Minibinder variants against a probable chorismate pyruvate-lyase

The surface covered by the binder consisted mostly of loops around a short, alanine-rich helix. It offered exposed backbone, a hydrophobic patch and several charged side chains, most of them basic. It belonged to a probable chorismate pyruvate-lyase from Pseudomonadota, and the 72-residue minibinder lay across it with two helices.

Target sequence: MQSLWQNRLSESCTRYRPWLLDRGSLTRRIRMRCAAFSVRHVQQQHGVAMPSERHMVALKHHSRALLRDVFLYCGETPLVFAHSVLPATSLHGTWQGLGRLGSKPLGAALFANPRVQRTPLQFKKLNRRDALYKRACTILPNPPASLWARRSVFYLEGRPILVTEVFLPDILKLHP

Starting binder sequence: SKDVENILDLFENFMRQAARAYPGDPKKLSEYLDDLYRYFRKEFEGGLTPDQFEEFMKGLLELVERFKRENA

Backbone model:
Amino acid sequence: MQSLWQNRLSESCTRYRPWLLDRGSLTRRIRMRCAAFSVRHVQQQHGVAMPSERHMVALKHHSRALLRDVFLYCGETPLVFAHSVLPATSLHGTWQGLGRLGSKPLGAALFANPRVQRTPLQFKKLNRRDALYKRACTILPNPPASLWARRSVFYLEGRPILVTEVFLPDILKLHP
Amino acid sequence: SKDVENILDLFENFMRQAARAYPGDPKKLSEYLDDLYRYFRKEFEGGLTPDQFEEFMKGLLELVERFKRENA
Repeated sequence: MQSLWQNRLSESCTRYRPWLLDRGSLTRRIRMRCAAFSVRHVQQQHGVAMPSERHMVALKHHSRALLRDVFLYCGETPLVFAHSVLPATSLHGTWQGLGRLGSKPLGAALFANPRVQRTPLQFKKLNRRDALYKRACTILPNPPASLWARRSVFYLEGRPILVTEVFLPDILKLHP
Repeated sequence: SKDVENILDLFENFMRQAARAYPGDPKKLSEYLDDLYRYFRKEFEGGLTPDQFEEFMKGLLELVERFKRENA
């Protein structure tokens, strides 16, 4: 029903704010605060992205993309659910090889090329009606009432990759 | 290893893009390739075993040197 992604983070009191607003490599930021970083529960499949995601990467409503879901962990603690949309037209040249990273973090590749550009971040407070909330909470024994998410599009030679990151409660245990 | 091979394939693809971005400008191409090498090392080193890291660094260097010769 609601796809209310916001261009500004209006809720100034949330403890997630330092994580939501950081424009650097999230993977690197976690690694600097965590000795045992890993990427887990990697799922990659061709499929149809959600409508608001297709709009962000200019996909038609029937167009298929590689959809990549992972969880970022510190030790045994999940910190982030990441959902990425990789259009086939991006993977057949400009971003060739990006779909073969397996359990390596996608963010590492996105920040490893100084020509990559990134759109401004968008933010959403997810609840139980959101598909992203449902996916993020699959590994949480006591899911919270809401989760914060951010997204942006990464461009290389005009070809987009959409990355959405859902912050799980335990990321707040790390120094911001 | 297969993980290292896949990362190196991505690196090689990005080097080809750099050559398209700087045709006939070997100085800018070389500067960009040095940046690409540095950023790949920085972003991927933390996720590799010592043996994988050695393989990765050897592969990066070989790709950059070969590409500079081919585009000199």

All structures and effects on binding described here were predicted by computation, and none was measured. Each round mutated the running best, initially the starting design, and was compared with it.

Round 1. Mutating asparagine 13 to phenylalanine and phenylalanine 44 to histidine was predicted to impair binding severely. The binder's Asn13 had hydrogen-bonded to the backbone of target Gly93, Thr94 and Gln96, while its Phe44 had rested on target Leu101, Ala108 and Ala109. The variant had no reliable placement. Either the lost amide or the added polarity at a hydrophobic contact could have been responsible.

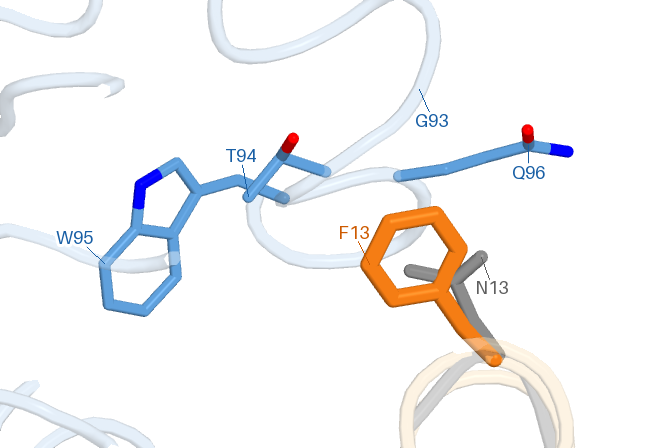
Asparagine 13 to phenylalanine, overlaid on the earlier pose, with the old side chain gray, the new one orange and target Gly93, Thr94, Trp95 and Gln96 blue. Each close-up shows one of several predicted models, with close polar atoms joined by dashes; only those that persist from model to model count as bonds in the text.

Round 2. Phenylalanine 14 to histidine scored far below the running best. The phenyl ring had lain against target Trp95, Asn113 and Leu156, and no dependable complex emerged without it. A smaller, more polar ring probably suited the tryptophan and leucine poorly.

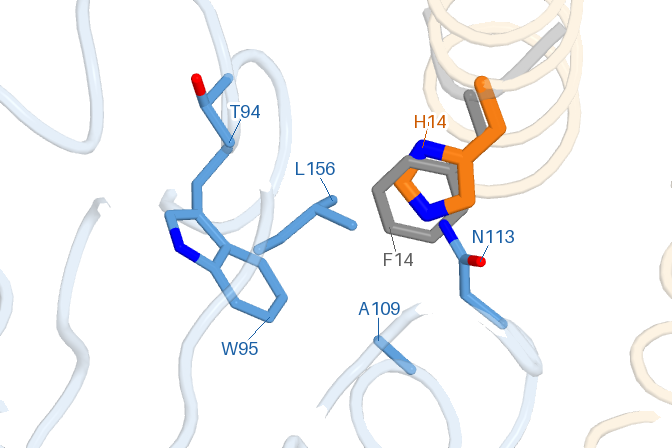
Phenylalanine 14 to histidine, overlaid on the earlier pose near target Trp95, Asn113 and Leu156.

Round 3. Isoleucine 7 to serine, together with phenylalanine 40 to tryptophan, was strongly disfavored by the calculation. The isoleucine had only grazed target Leu101 and Lys104, and the phenylalanine had sat against target Ala112. The new contacts were uncertain. Serine may have weakened the binder's own packing, or tryptophan may have crowded the interface.

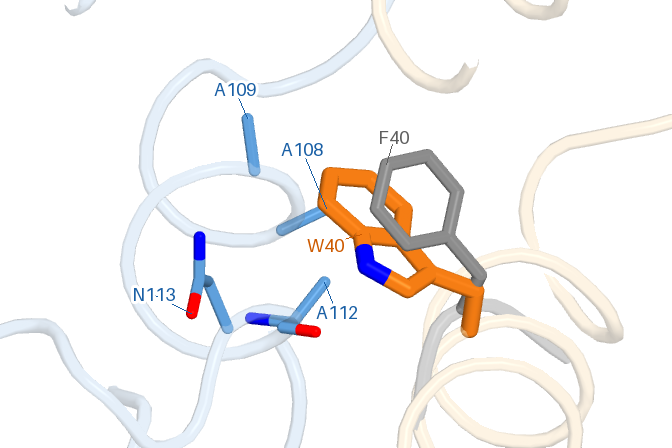
Phenylalanine 40 to tryptophan, overlaid on the earlier pose beside target Ala108, Ala109, Ala112 and Asn113.

Round 4. Glutamate 43 to histidine scored about level with the running best and was not kept. Glutamate had hydrogen-bonded to target Ser25 and, through its own backbone, to target Arg31, while lying against target Ala108, Phe111 and Ala112. Histidine preserved that packing and bonded instead to the backbone of Phe111, which may have offset the lost bonds.

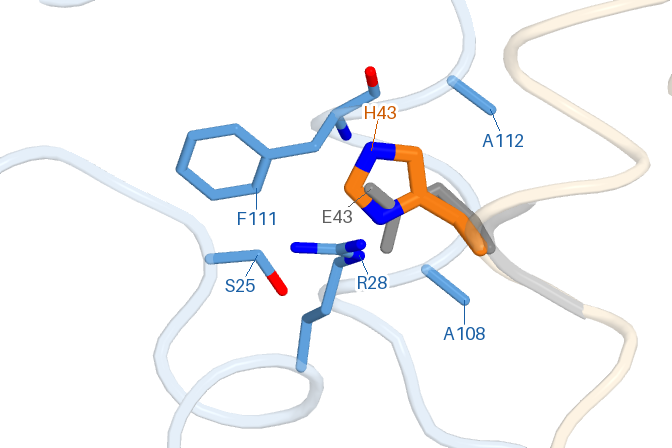
Glutamate 43 to histidine among target Ser25, Arg28, Ala108, Phe111 and Ala112.

Round 5. Leucine 36 to arginine was expected to reduce affinity sharply. The leucine had leaned on target Asn113, and the variant could not be placed with confidence. A long, charged side chain plausibly fitted badly in a space suited to leucine's shape.

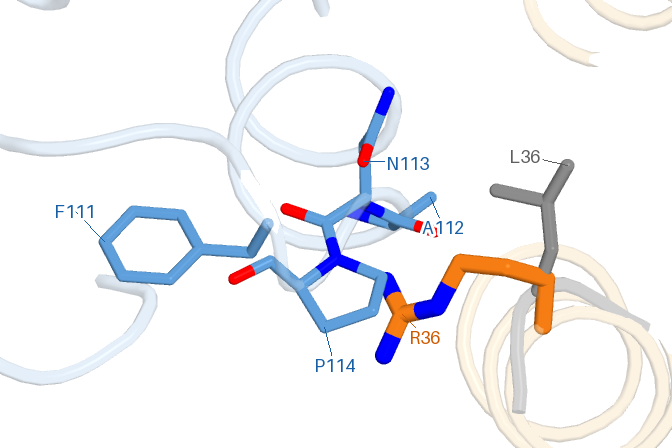
Leucine 36 to arginine, overlaid on the earlier pose near target Ala112, Asn113 and Pro114.

Round 6. Changing aspartate 3 to phenylalanine and asparagine 13 to serine was predicted to diminish binding greatly. Phenylalanine could not replace the aspartate's salt bridge to target Lys104, and serine was probably too short to reproduce the asparagine's bonds to the target loop. No trustworthy pose resulted, and the two effects could not be separated.

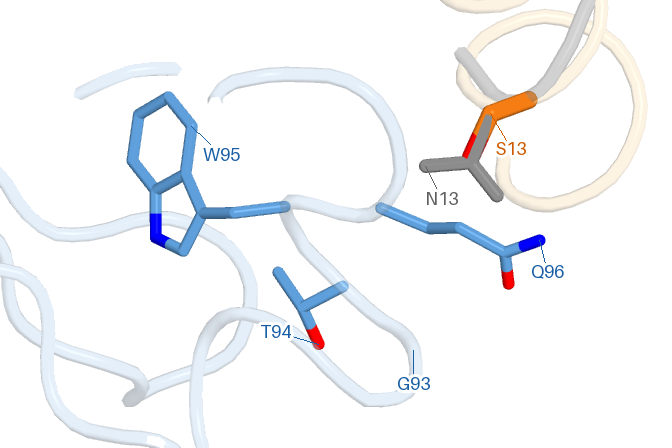
Asparagine 13 to serine, overlaid on the earlier pose along target Gly93 to Gln96.

Round 7. The calculation heavily disfavored glutamate 43 to methionine and left the binder's position unresolved. Methionine offered length for packing but little capacity for hydrogen bonding. Since histidine had been tolerated, the site seemed to need a well-placed polar group more than a negative charge.

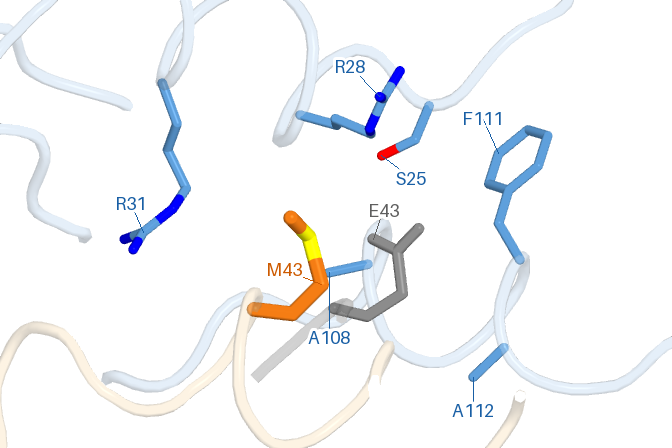
Glutamate 43 to methionine with target Ser25, Arg28, Arg31 and Phe111.

Round 8. Aspartate 3 to alanine, made alone, was predicted to impair binding severely. The mutation removed the carboxylate that had paired with target Lys104, and no reliable complex was obtained. This suggested that an acid mattered here, whether for that pairing or for stabilizing the start of the binder's first helix.

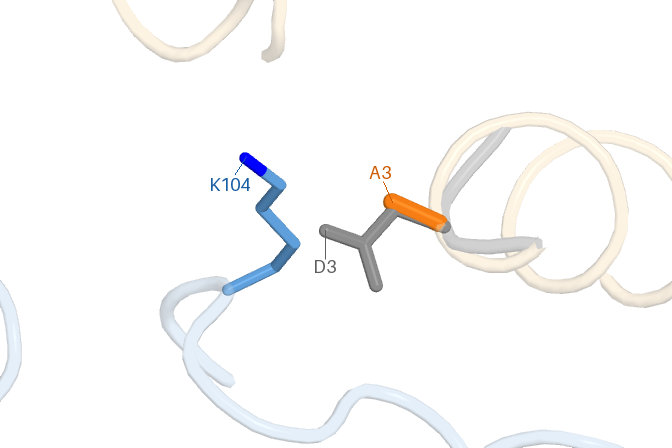
Aspartate 3 to alanine, overlaid on the earlier pose beside target Lys104.

Round 9. Leucine 36 to methionine scored far below the running best, and its contacts could not be assigned. With both methionine and arginine disfavored, hydrophobicity alone seemed insufficient next to target Asn113. Leucine's compact, branched shape may have been what counted.

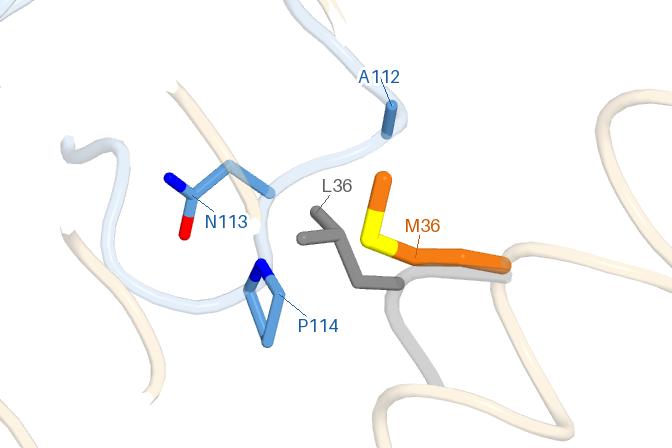
Leucine 36 to methionine near target Ala112, Asn113 and Pro114.

Round 10. Glutamate 43 to arginine was expected to reduce affinity greatly. The glutamate's bond to target Ser25 was given up, and no convincing pose followed. Arginine may have been too long for the site, or been repelled by the target's nearby Arg28 and Arg31.

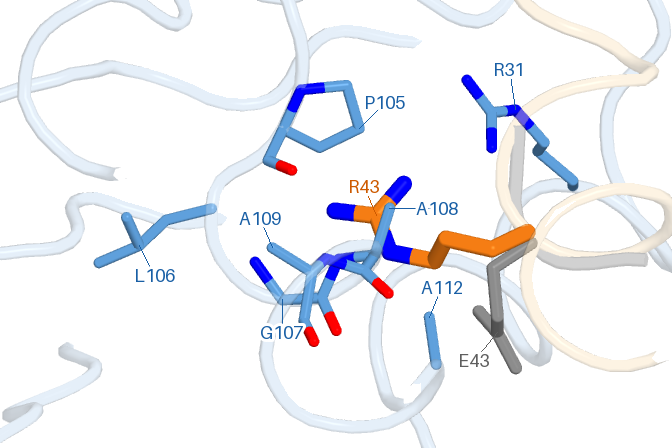
Glutamate 43 to arginine, overlaid on the earlier pose near target Arg31, Pro105, Ala108 and Ala112.

Round 11. Leucine 10 to isoleucine with glutamate 43 to aspartate was strongly disfavored by the calculation. The isoleucine kept leucine's contacts with target Gly97 and Leu98 and added Leu101. The aspartate formed a salt bridge to target Arg28 but lost the bond to Ser25 and the packing against Phe111 and Ala112. The binder's Asn13 also lost its bond to target Gln96. The new contacts apparently did not make up for these losses, though neither mutation could be blamed alone.

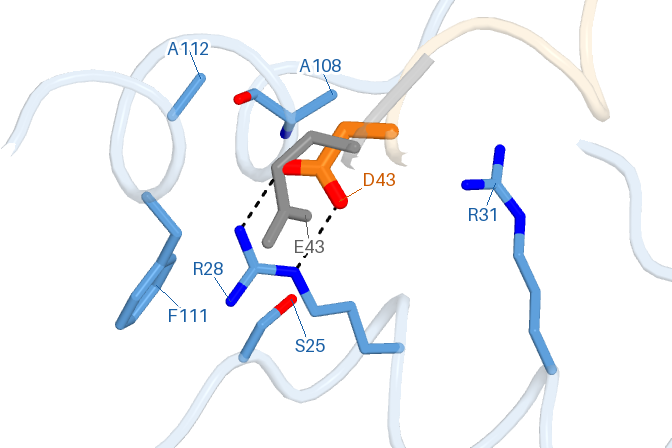
Glutamate 43 to aspartate among target Ser25, Arg28, Arg31, Phe111 and Ala112.

Round 12. Leucine 10 to phenylalanine was predicted to diminish binding sharply. The ring retained target Gly97 and Leu98 and reached Leu101 and Ala109 as well. However, binder Asp3 lost its salt bridge to target Lys104, and binder Asn6 lost its bond to the backbone of target Arg100. The extra bulk may have shifted the first helix, buying hydrophobic contact at the expense of polar bonds.

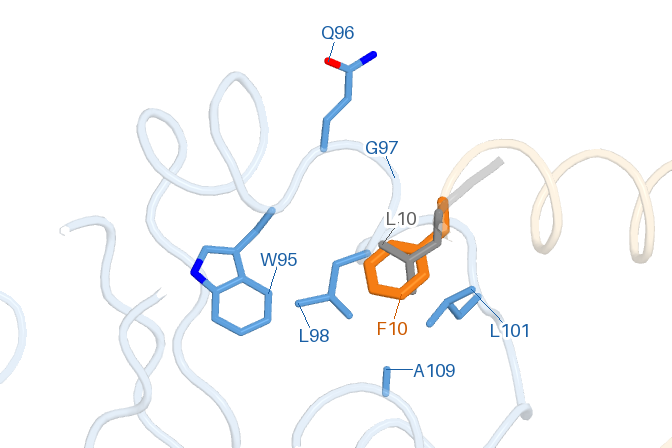
Leucine 10 to phenylalanine with target Gly97, Leu98, Leu101 and Ala109.

Round 13. On its own, glutamate 43 to aspartate scored far below the running best. The aspartate settled against target Gly107 and Ala108, bonding to the latter's backbone, but again missed Ser25, Phe111 and Ala112. With the charge unchanged, the shorter reach was the likely cause. This mutation could have accounted for round 11, leaving the isoleucine's effect unknown.

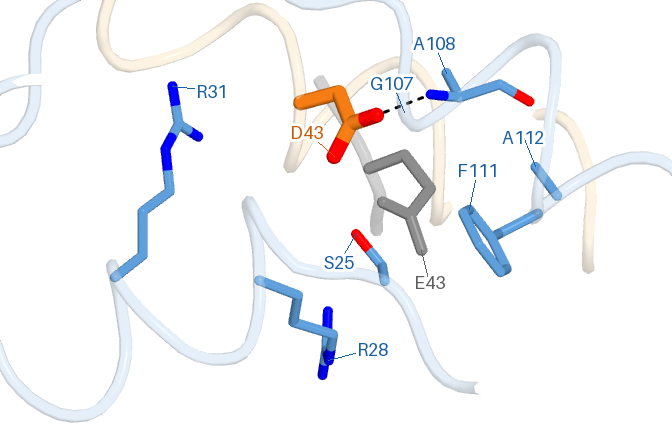
Glutamate 43 to aspartate with target Ser25, Gly107, Ala108, Phe111 and Ala112.

Round 14. Glycine 47 to valine was predicted to improve binding, and the variant became the running best. In the loop after the binder's second helix, glycine had supplied only a backbone hydrogen bond to target Lys104. Valine kept it and added packing against target Arg31, Phe37 and Pro105, probably covering surface that had gone unused. Binder Tyr22 and Leu48 also gained contacts with target Arg115 and Lys104, respectively. Binder Asp3 lost its salt bridge, so that pairing appeared dispensable in this setting.

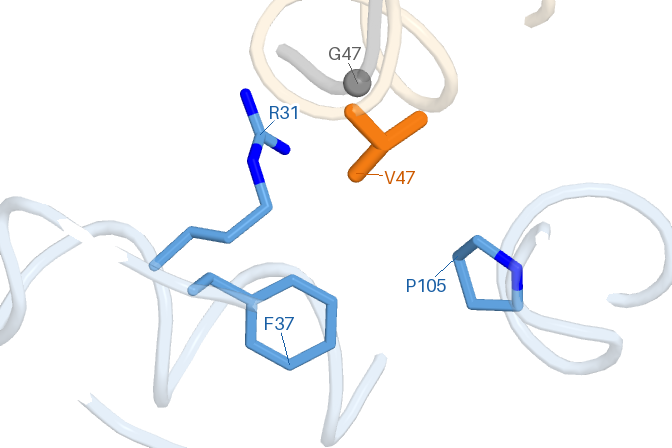
Glycine 47 to valine beside target Arg31, Phe37 and Pro105.

Round 15. On the design carrying Val47, phenylalanine 14 to serine and glutamine 17 to lysine were together expected to reduce affinity severely. Serine removed the ring that had met target Trp95 and Leu156, and lysine replaced an amide bonded to the backbone of target Thr94. No dependable pose remained. Round 2 made the missing ring a plausible cause, but lysine's share was unknown.

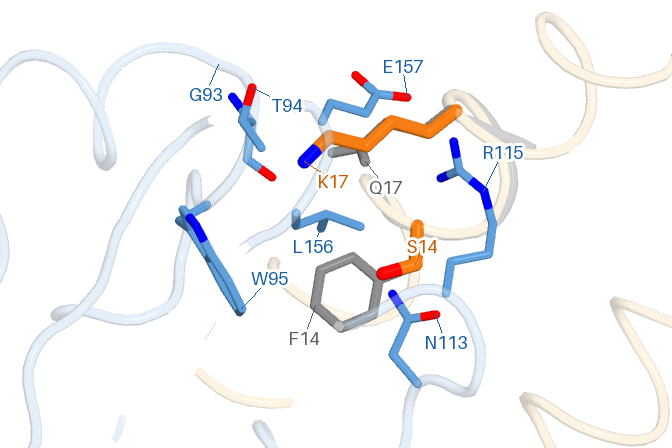
Glutamine 17 to lysine and phenylalanine 14 to serine, overlaid on the earlier pose near target Thr94, Trp95, Leu156 and Glu157.

Round 16. The calculation strongly disfavored asparagine 13 to tyrosine. The asparagine had still been bonded to the backbone of target Gly93, Thr94 and Gln96, whereas the variant had no reliable placement. As the only mutation made alone at this position, it gave the clearest suggestion that the loop needed a compact amide able to both donate and accept hydrogen bonds.

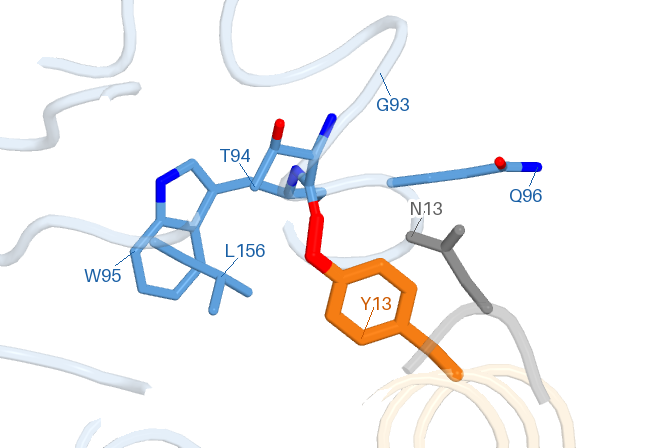
Asparagine 13 to tyrosine with target Gly93 to Gln96 and Leu156.

Round 17. Aspartate 35 to alanine with phenylalanine 40 to alanine was predicted to boost binding, and both mutations were kept. Binder position 35 went from brushing target Pro114 to brushing both it and Ala112, while position 40 retained only a light touch on Ala112. The binder's Phe11 now met target Ala112, its Tyr32 packed against target Asn113, and its Asp3 regained the salt bridge. Binder Asp9 lost a salt bridge to target Arg100, and Val47 its backbone bond to target Lys104. The alanines may have stabilized the helix or let neighbors settle closer, but the contacts gave no clear explanation, and neither mutation was tested alone.

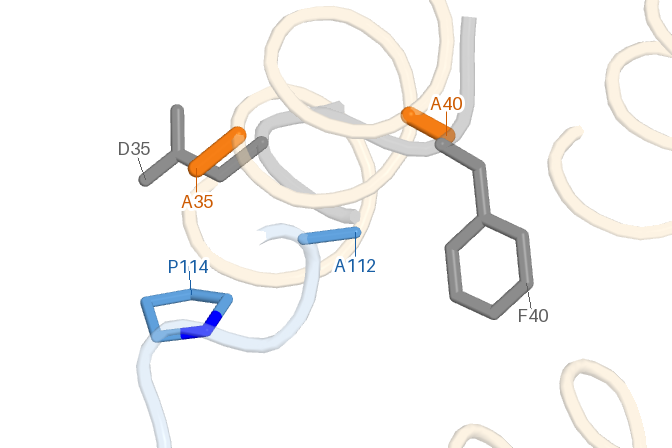
Phenylalanine 40 to alanine and aspartate 35 to alanine near target Ala112 and Pro114.

The overall best design combined glycine 47 to valine, aspartate 35 to alanine and phenylalanine 40 to alanine. It scored far above the start, and its interface was predicted with confidence.

Final binder sequence: SKDVENILDLFENFMRQAARAYPGDPKKLSEYLDALYRYARKEFEGVLTPDQFEEFMKGLLELVERFKRENA

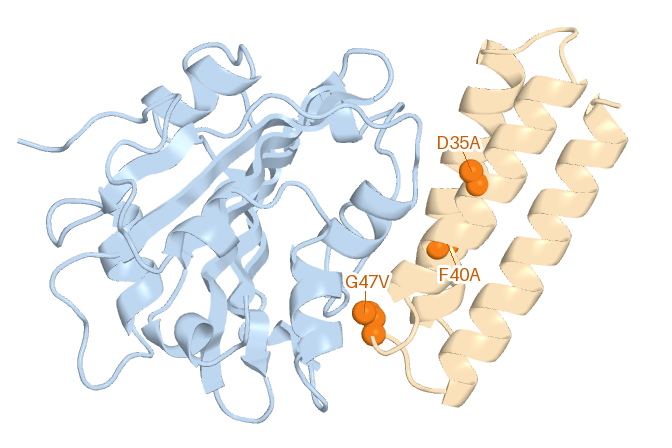
The whole final complex, with the target pale blue, the binder pale orange and the side chains that differ from the start as orange spheres.

On the binder's first helix, the predictions favored Asn13 for the backbone of the target's Gly93 to Gln96 loop, and Phe14 for the hydrophobic surface of target Trp95 and Leu156. They also favored an acid at position 3, near target Lys104, and leucine over a bulkier ring at position 10. On the second helix, they favored Leu36 against target Asn113 and, at position 43, glutamate or histidine, both able to hydrogen-bond while reaching target Phe111 and Ala112. Valine was preferred to glycine at loop position 47, beside target Pro105, and alanines at 35 and 40 were favored as a pair. The binder's Gln17 and Phe44 stayed in the interface, though neither was changed in isolation.

The calculation disfavored polar replacements for the binder's Phe14, loss of its Asn13 amide, longer flexible side chains at 36, and aspartate, methionine or arginine at 43. Even conservative substitutions carried large predicted costs, so reach and shape appeared to matter as much as chemical class on this surface.